# Swaps in a nanobody against a RidA family protein

Target, a RidA family protein: MHGGGEGGGGAVRRLRTGDPRCSGIVCYGGIVYLTGQTSDEGEDIRSQTRRVLEKIDALLAEAGSDKSRLLTAMIWLKDIQRDFHGMNAVWNDWVDAENKPTRACVEGRLAREKLLVEIQVTAVSPQSARSRL

Starting nanobody, numbered sequentially along the chain: QVQLQESGGGLVQPGGSLRLSCAASGFISSILVMRWYRQAPGEEREFVAFIAVKTGFTNYADSVKGRFTISRDNGKNTLYLQMNSLKPEDTAVYFCVATSRSVGNSWGQGTQVTVSS

Co-folded model of the target and the binder:
Amino acid sequence: MHGGGEGGGGAVRRLRTGDPRCSGIVCYGGIVYLTGQTSDEGEDIRSQTRRVLEKIDALLAEAGSDKSRLLTAMIWLKDIQRDFHGMNAVWNDWVDAENKPTRACVEGRLAREKLLVEIQVTAVSPQSARSRL
Amino acid sequence: QVQLQESGGGLVQPGGSLRLSCAASGFISSILVMRWYRQAPGEEREFVAFIAVKTGFTNYADSVKGRFTISRDNGKNTLYLQMNSLKPEDTAVYFCVATSRSVGNSWGQGTQVTVSS
């Protein structure tokens, strides 16, 4: 019985797999999927959003991508009436104005009481990064 | 434009140390994050380390965590990679990368690190 069916575009690549609950990064089909990001650092919405976006930048870089390649963003706020403006001030300064993703922003109770924001993104990923240099 | 020039590569024995430098010039006030990548012959480019310029937030690939340290010198706009406990699998060309608000990603030309007994 031959193996057949091995294809370049079908493999799933996983990074940051130390957490028993999830992969931090999944690459499949030319797309990078990041696990949702939160921050325990920062007392207010602006400081938490800034750290979350820094973590997203780092994970995208690890996957060979960057924020100019964002496709989608999902944003949860603990208190959307209070924090929508402050989160957006940081987001609008951070996002690549020429390559903005689709975005949803909704209210939701987050995993821990001090968390004010969670952001989950997808981005374009090189399906094969080898020898591009 | 942002220009990057790496230095500090060389030949070193297993267990040794090297410190790579990356000097940034040009429109450096727009730099948001800096990174190190590496590539061995015939291999894919591999992420090594990341630093956010304003806050100093850092992140590392699992293969180098605890052995490598990324840092920067604000006064000279120089990025460093201190590499300790080097192993043969660390052999690669190391690239410095800056991401700026105005110009996107800028790459250096690379510096060779060779770890061989």

All structures and binding outcomes here were predicted by computer rather than measured.

## T99S, S100L and N105S

The predicted consequence of T99S, S100L and N105S for complex formation was a loss. In the starting CDR3, T99 and S100 had no stable target contact, and N105 only grazed target D66. The variant could not be placed reliably, and those sparse contacts did not explain why. The starting design remained the incumbent, the best design so far.

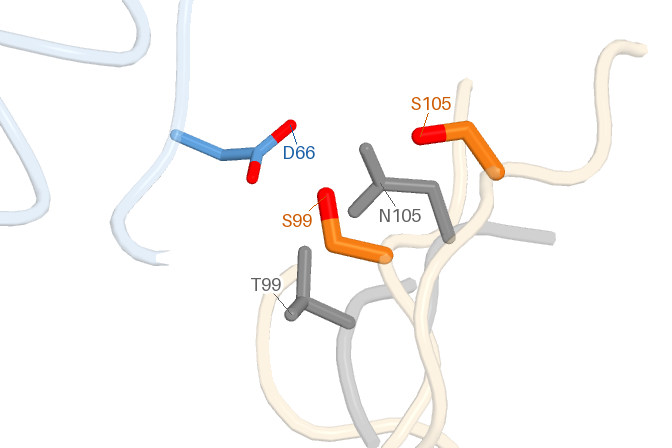
N105S and T99S near target D66, with old side chains in gray, new ones in orange and target residues in blue. These views use one predicted model apiece and draw its polar contacts as dashes; the text counts only contacts that most of the models share.

## F50W, T55S and F57L

The variant with F50W, T55S and F57L was predicted to bind more loosely than the incumbent and was dropped. These CDR2 positions faced a target helix: F50 lay against target D57 and A58, T55 hydrogen-bonded to target E54, and F57 covered target R51, E54 and K55. No dependable binding mode emerged. Enlarging one ring and removing the other may have spoiled the fit.

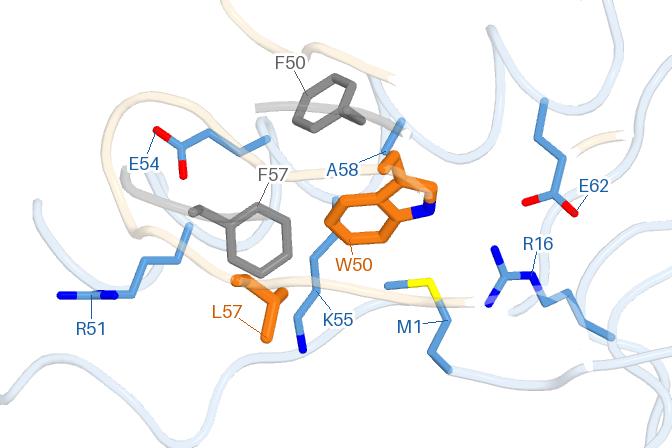
F50W and F57L with target M1, R16, R51, E54, K55, A58 and E62.

## A52V, F57T and N105I

As a result of A52V, F57T and N105I, predicted affinity fell, and the incumbent stayed. Binder A52 had rested against target E54, as had the F57 ring. Valine added bulk there, threonine offered less packing surface, and isoleucine put a nonpolar group where N105 had approached target D66. Any of these could have mattered, but the variant's placement was too uncertain to tell.

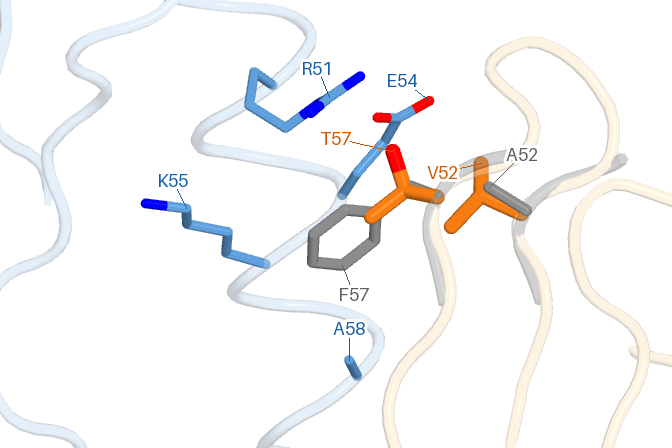
F57T and A52V laid onto the earlier design's pose, with target R51, E54, K55 and A58.

## L32R, F57M and N59D

With L32R, F57M and N59D in place, the binder underperformed the incumbent in the prediction and was set aside. L32 in CDR1 had brushed target K67, where arginine might be repelled. N59 in CDR2 had hydrogen-bonded to target R16 and touched target A58. Aspartate could in principle pair with R16, but this variant, which also lacked the F57 ring, yielded no trustworthy complex.

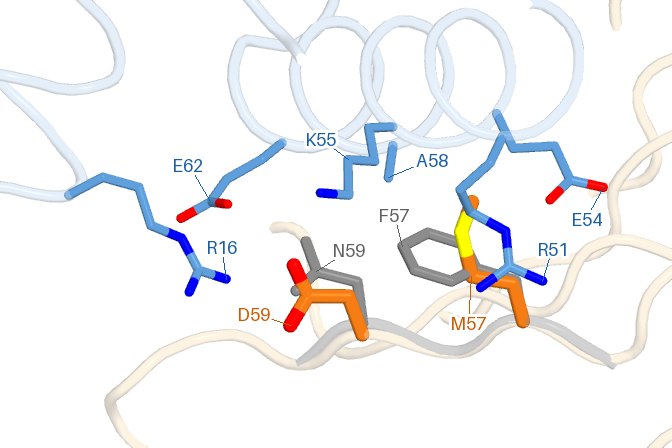
F57M and N59D laid onto the earlier design's pose, with target R16, R51, E54, K55, A58 and E62.

## F50V, T55N and F57H

For modelled complex formation, F50V, T55N and F57H meant a loss, so the incumbent was kept. Valine had less reach toward target D57 and A58, asparagine replaced the hydroxyl bonded to target E54, and histidine offered a smaller, more polar ring. Reduced coverage of the helix was a plausible cause, although the new contacts could not be established.

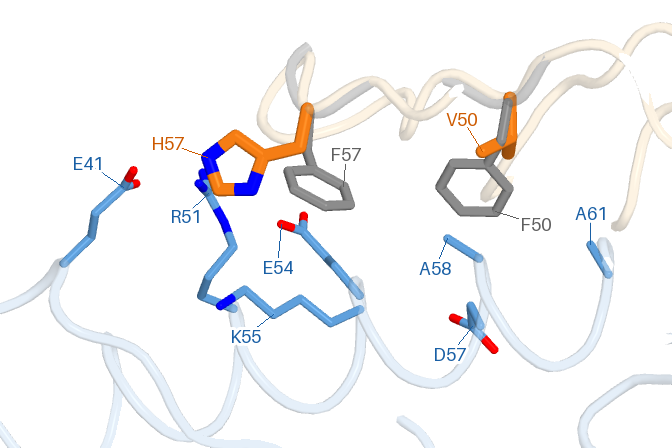
F57H and F50V laid onto the earlier design's pose, with target R51, E54, K55, D57, A58 and A61.

## N105S

N105S alone was flagged as probably looser than the incumbent in the prediction and was not kept. Serine shortened a CDR3 side chain that had only skimmed target D66, yet the binder no longer had a reliable position on the target. So faint a contact did not account for the result.

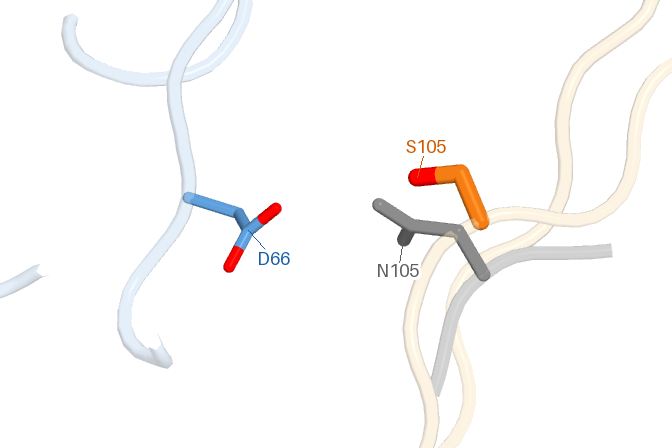
N105S beside target D66.

## F50G, T55I and F57L

F50G, T55I and F57L lowered computed affinity, leaving the incumbent unchanged. Glycine removed the side chain over target D57 and A58, isoleucine lacked the hydroxyl for target E54, and leucine replaced the flat ring along target R51 and K55. No convincing complex was found, perhaps because CDR2 gave up packing and hydrogen bonding together.

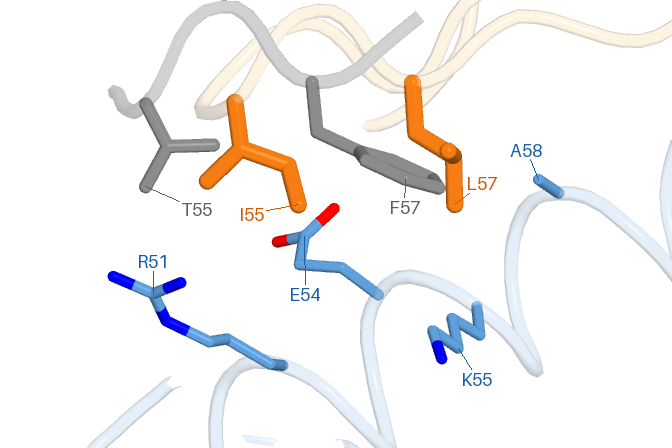
F57L and T55I with target R51, E54, K55 and A58.

## L32I, V33S and N105S

Carrying L32I, V33S and N105S, the binder was predicted to outperform the incumbent and replaced it. In CDR1, I32 settled against target K67, which leucine had hardly reached, while S33 gave up a marginal contact with target D57. In CDR3, S105 hydrogen-bonded to target D66. Since N105S alone had been unfavorable, the CDR1 swaps may have helped position the serine hydroxyl beside that carboxylate.

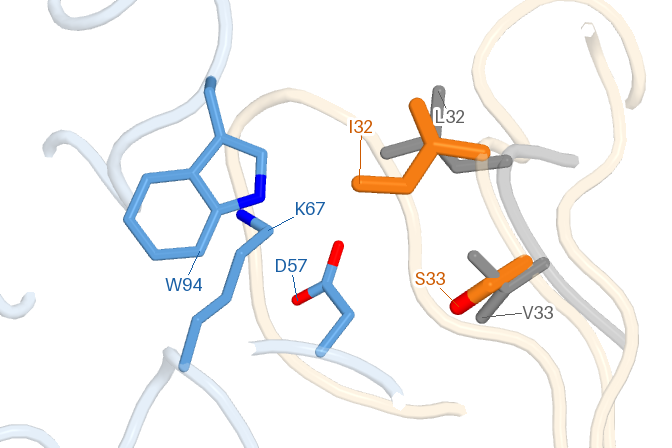
L32I and V33S with target D57, K67 and W94.

## A52S, S100G and S105Y

The computed effect of A52S, S100G and S105Y on complex formation was a large loss, and none was retained. Binder A52 and S100 had made only glancing contact with target E54 and K67, respectively, whereas S105 had bonded to target D66. Tyrosine may have been too long to preserve that bond, and glycine may have loosened CDR3. Without a credible complex, the cause stayed open.

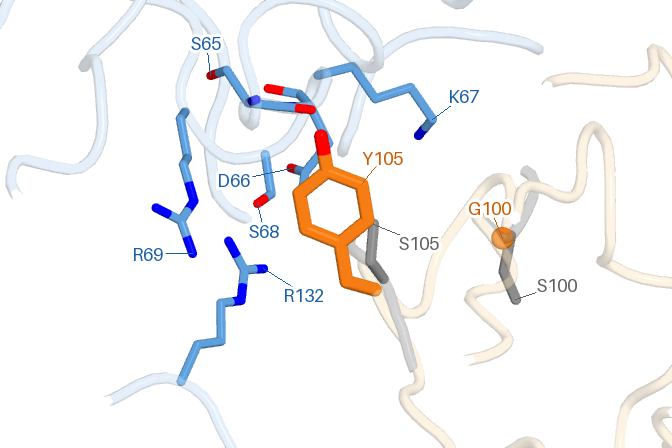
S105Y and S100G laid onto the earlier design's pose, with target S65, D66, K67, S68, R69 and R132.

## I28T, V103G and G104P

The prediction marked I28T, V103G and G104P as probably tighter, making this variant the incumbent. Binder V103 had barely met target D96, but G103 hydrogen-bonded to it through the backbone. P104 kept only a light touch on target S68, and binder position 28 had no lasting contact before or after. Flexible glycine beside rigid proline may have shaped a turn that presented the backbone to D96, though no swap was tested alone.

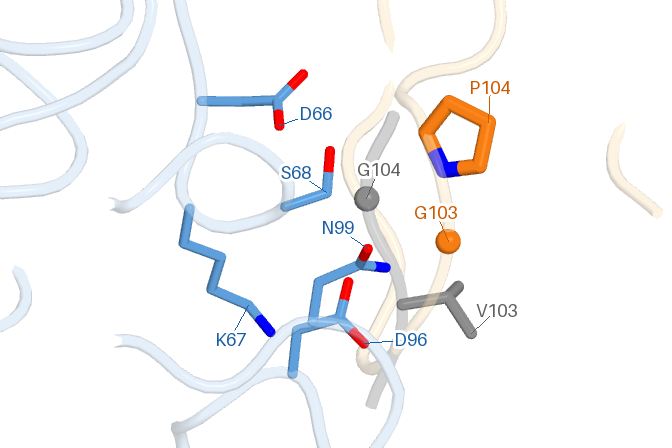
V103G and G104P with target D66, K67, S68, D96 and N99.

## T99S and S100L

As a result of T99S and S100L, predicted affinity rose, and both were carried forward. Binder T99 had leaned on target K67, whereas S99 grazed target D66. L100, like the serine before it, scarcely touched K67. Binder S105 added a backbone hydrogen bond to D66, and binder K54 was no longer near the like-charged target R50. However, binder F57 lost target K55, and binder D62 lost its salt bridge to target R16.

The same swaps had been unfavorable alongside N105S in the starting design, so their value probably depended on the remodelled loops.

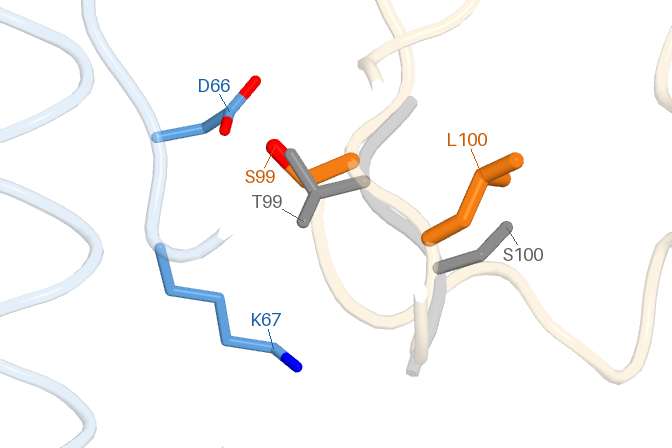
T99S and S100L with target D66 and K67.

## F57Y, S99T and S105D

With F57Y, S99T and S105D, the binder fell far below the incumbent in predicted binding and was discarded. D105 set a negative charge beside target D66 in place of serine's hydrogen bonds, making repulsion a likely contributor. Binder Y57 lay against target R51 and K55 instead of E54, T99 made no stable contact, and F50 lost target A61, so the damage may have been shared.

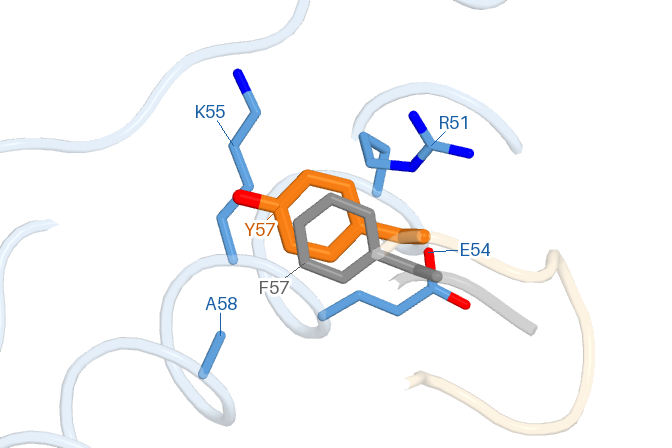
F57Y with target R51, E54, K55 and A58.

## R35G, N59F and R101S

R35G, N59F and R101S made no clear difference to predicted complex formation, so the incumbent stood. G35 lost arginine's contact with target A61. S101 lost the salt bridge and other contacts with target D93 but kept the backbone bond to target K67. F59 traded hydrogen bonds to target R16 and E62 for packing against target R16, A58, L59 and E62, while binder F57 gained target R51 and K55. The added packing may have offset the losses.

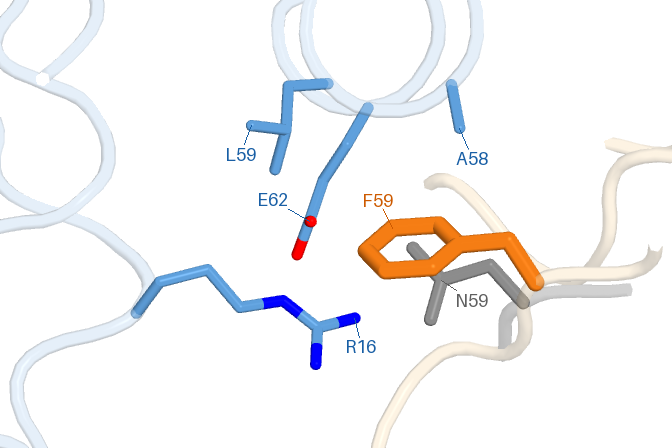
N59F with target R16, A58, L59 and E62.

## R35Y and T55I

The R35Y and T55I variant was expected to bind more loosely than the incumbent and was not adopted. Y35 still rested on target A61, while I55 touched target R51 and E54 without threonine's hydrogen bond. The binder shifted, and its framework Y37 gained bonds to the target backbone at E62 and G64. These apparently did not compensate for the missing E54 bond or the altered fit.

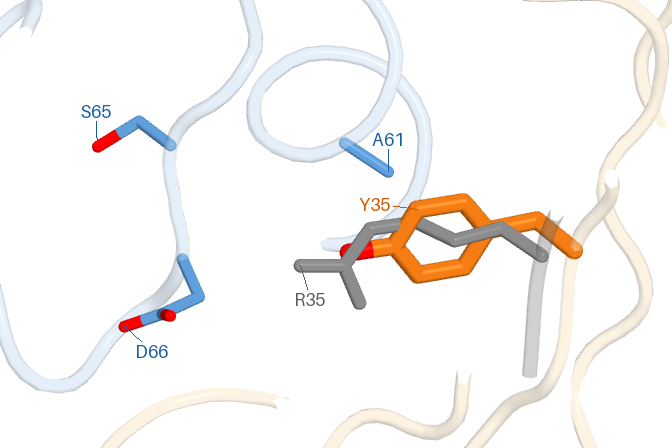
R35Y with target A61, S65 and D66.

## A52T

A52T raised modelled affinity and became part of the incumbent. Threonine actually made less contact with target E54 than alanine had. Elsewhere, binder Y37 gained packing against target A61 and F57 against target R51, although binder R45 approached the like-charged target R132 and S105 lost its backbone bond to target D66. The gain belonged to this single swap, but it was probably indirect, through a small reseating on the helix.

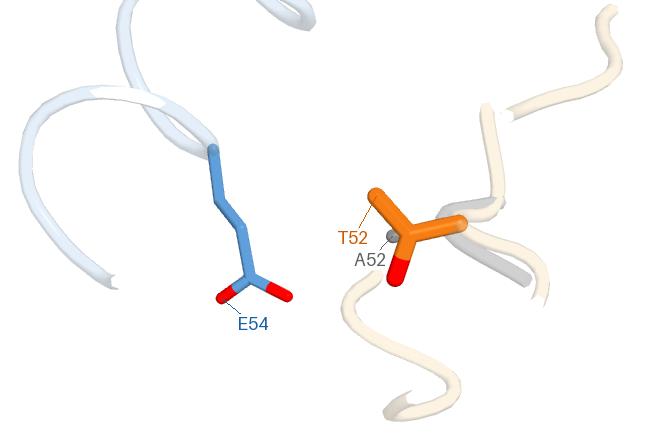
A52T beside target E54.

## T52A, G103A and S105N

With T52A, G103A and S105N in place, the binder was predicted to underperform the incumbent by a wide margin and was dropped. The binder moved, and A52 again pressed against target E54. A103 made its backbone bond to target K67 instead of D96, and N105 lost serine's bond to target D66. Binder L100 gained a backbone bond to K67, but I32 and R101 lost their contacts there. Disturbing CDR3 probably compounded the cost of undoing A52T.

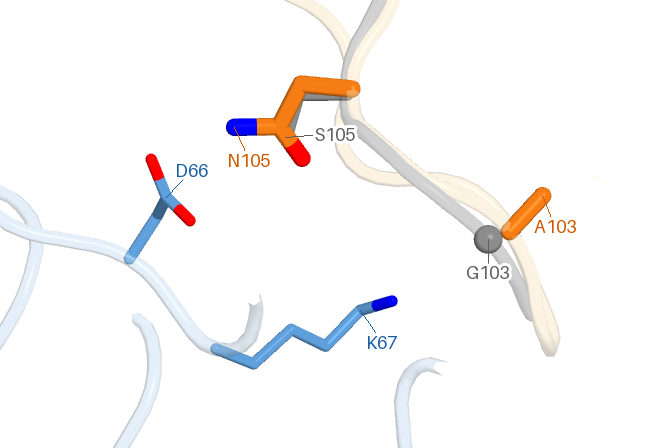
G103A and S105N with target D66 and K67, the old binder laid onto the new pose.

## F50L, N59D and L100N

The predicted consequence of F50L, N59D and L100N was a large loss of binding, and the incumbent held. Binder F50 had spanned target D57, A58 and A61, N59 had bonded to target R16 and E62, and L100 had just reached target K67. The variant could not be positioned with confidence. Leucine may have covered the helix less well, and aspartate, lacking asparagine's hydrogen-bond donor, may have repelled E62.

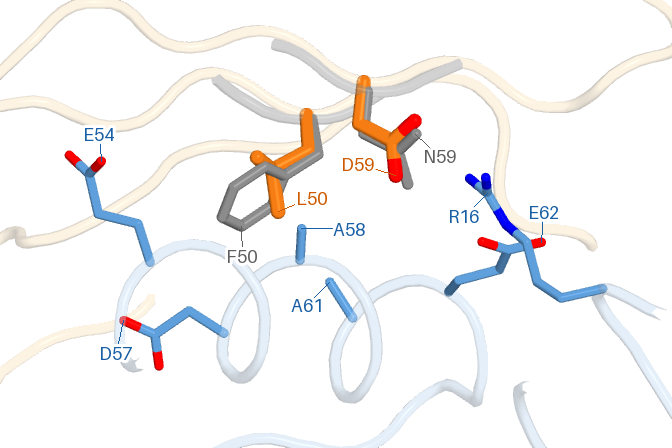
F50L and N59D laid onto the earlier design's pose, with target R16, E54, D57, A58, A61 and E62.

## The final design

The best design was the incumbent established by A52T, which also carried I28T, L32I, V33S, T99S, S100L, V103G, G104P and N105S. It was predicted to bind far better than the start, with a confidently modelled interface.

Final sequence: QVQLQESGGGLVQPGGSLRLSCAASGFTSSIISMRWYRQAPGEEREFVAFITVKTGFTNYADSVKGRFTISRDNGKNTLYLQMNSLKPEDTAVYFCVASLRSGPSSWGQGTQVTVSS

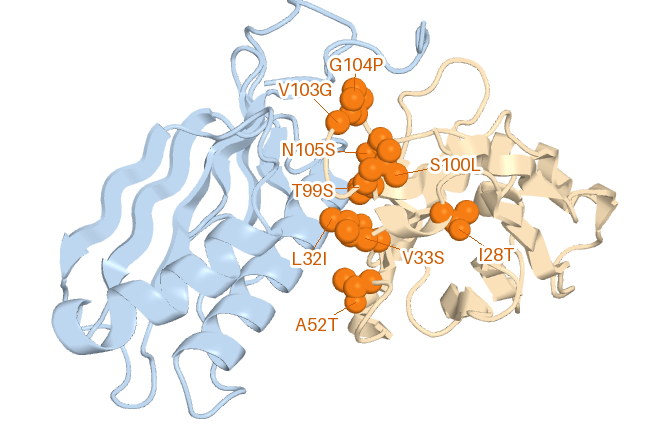
The final complex, with the target in pale blue, the binder in pale orange and side chains that differ from the start as orange spheres.

## What this target wants from a binder

Along the target helix from R51 to E62, the predictions favored aromatic packing from binder Y37, F47, F50 and F57. They also favored T55 as a hydroxyl partner for target E54, and threonine over alanine at binder position 52. Binder N59 bridged target R16 and E62, although phenylalanine was tolerated there in one combination.

Around target D66, K67, D93 and D96, the predictions favored binder I32 packed against K67, a small hydroxyl at position 105 for D66, and S102 and the G103 backbone bonded to D96. Binder R101 paired with D93, though one variant lost that pairing at no net cost.

The predictions disfavored variants that replaced binder F50, T55 or F57, put aspartate at 59, or put a bulky or acidic residue at 105. Those swaps always came with others, so their individual costs remained uncertain. Context mattered too: T99S, S100L and N105S were unfavorable in the starting design, yet all belonged to the best predicted binder.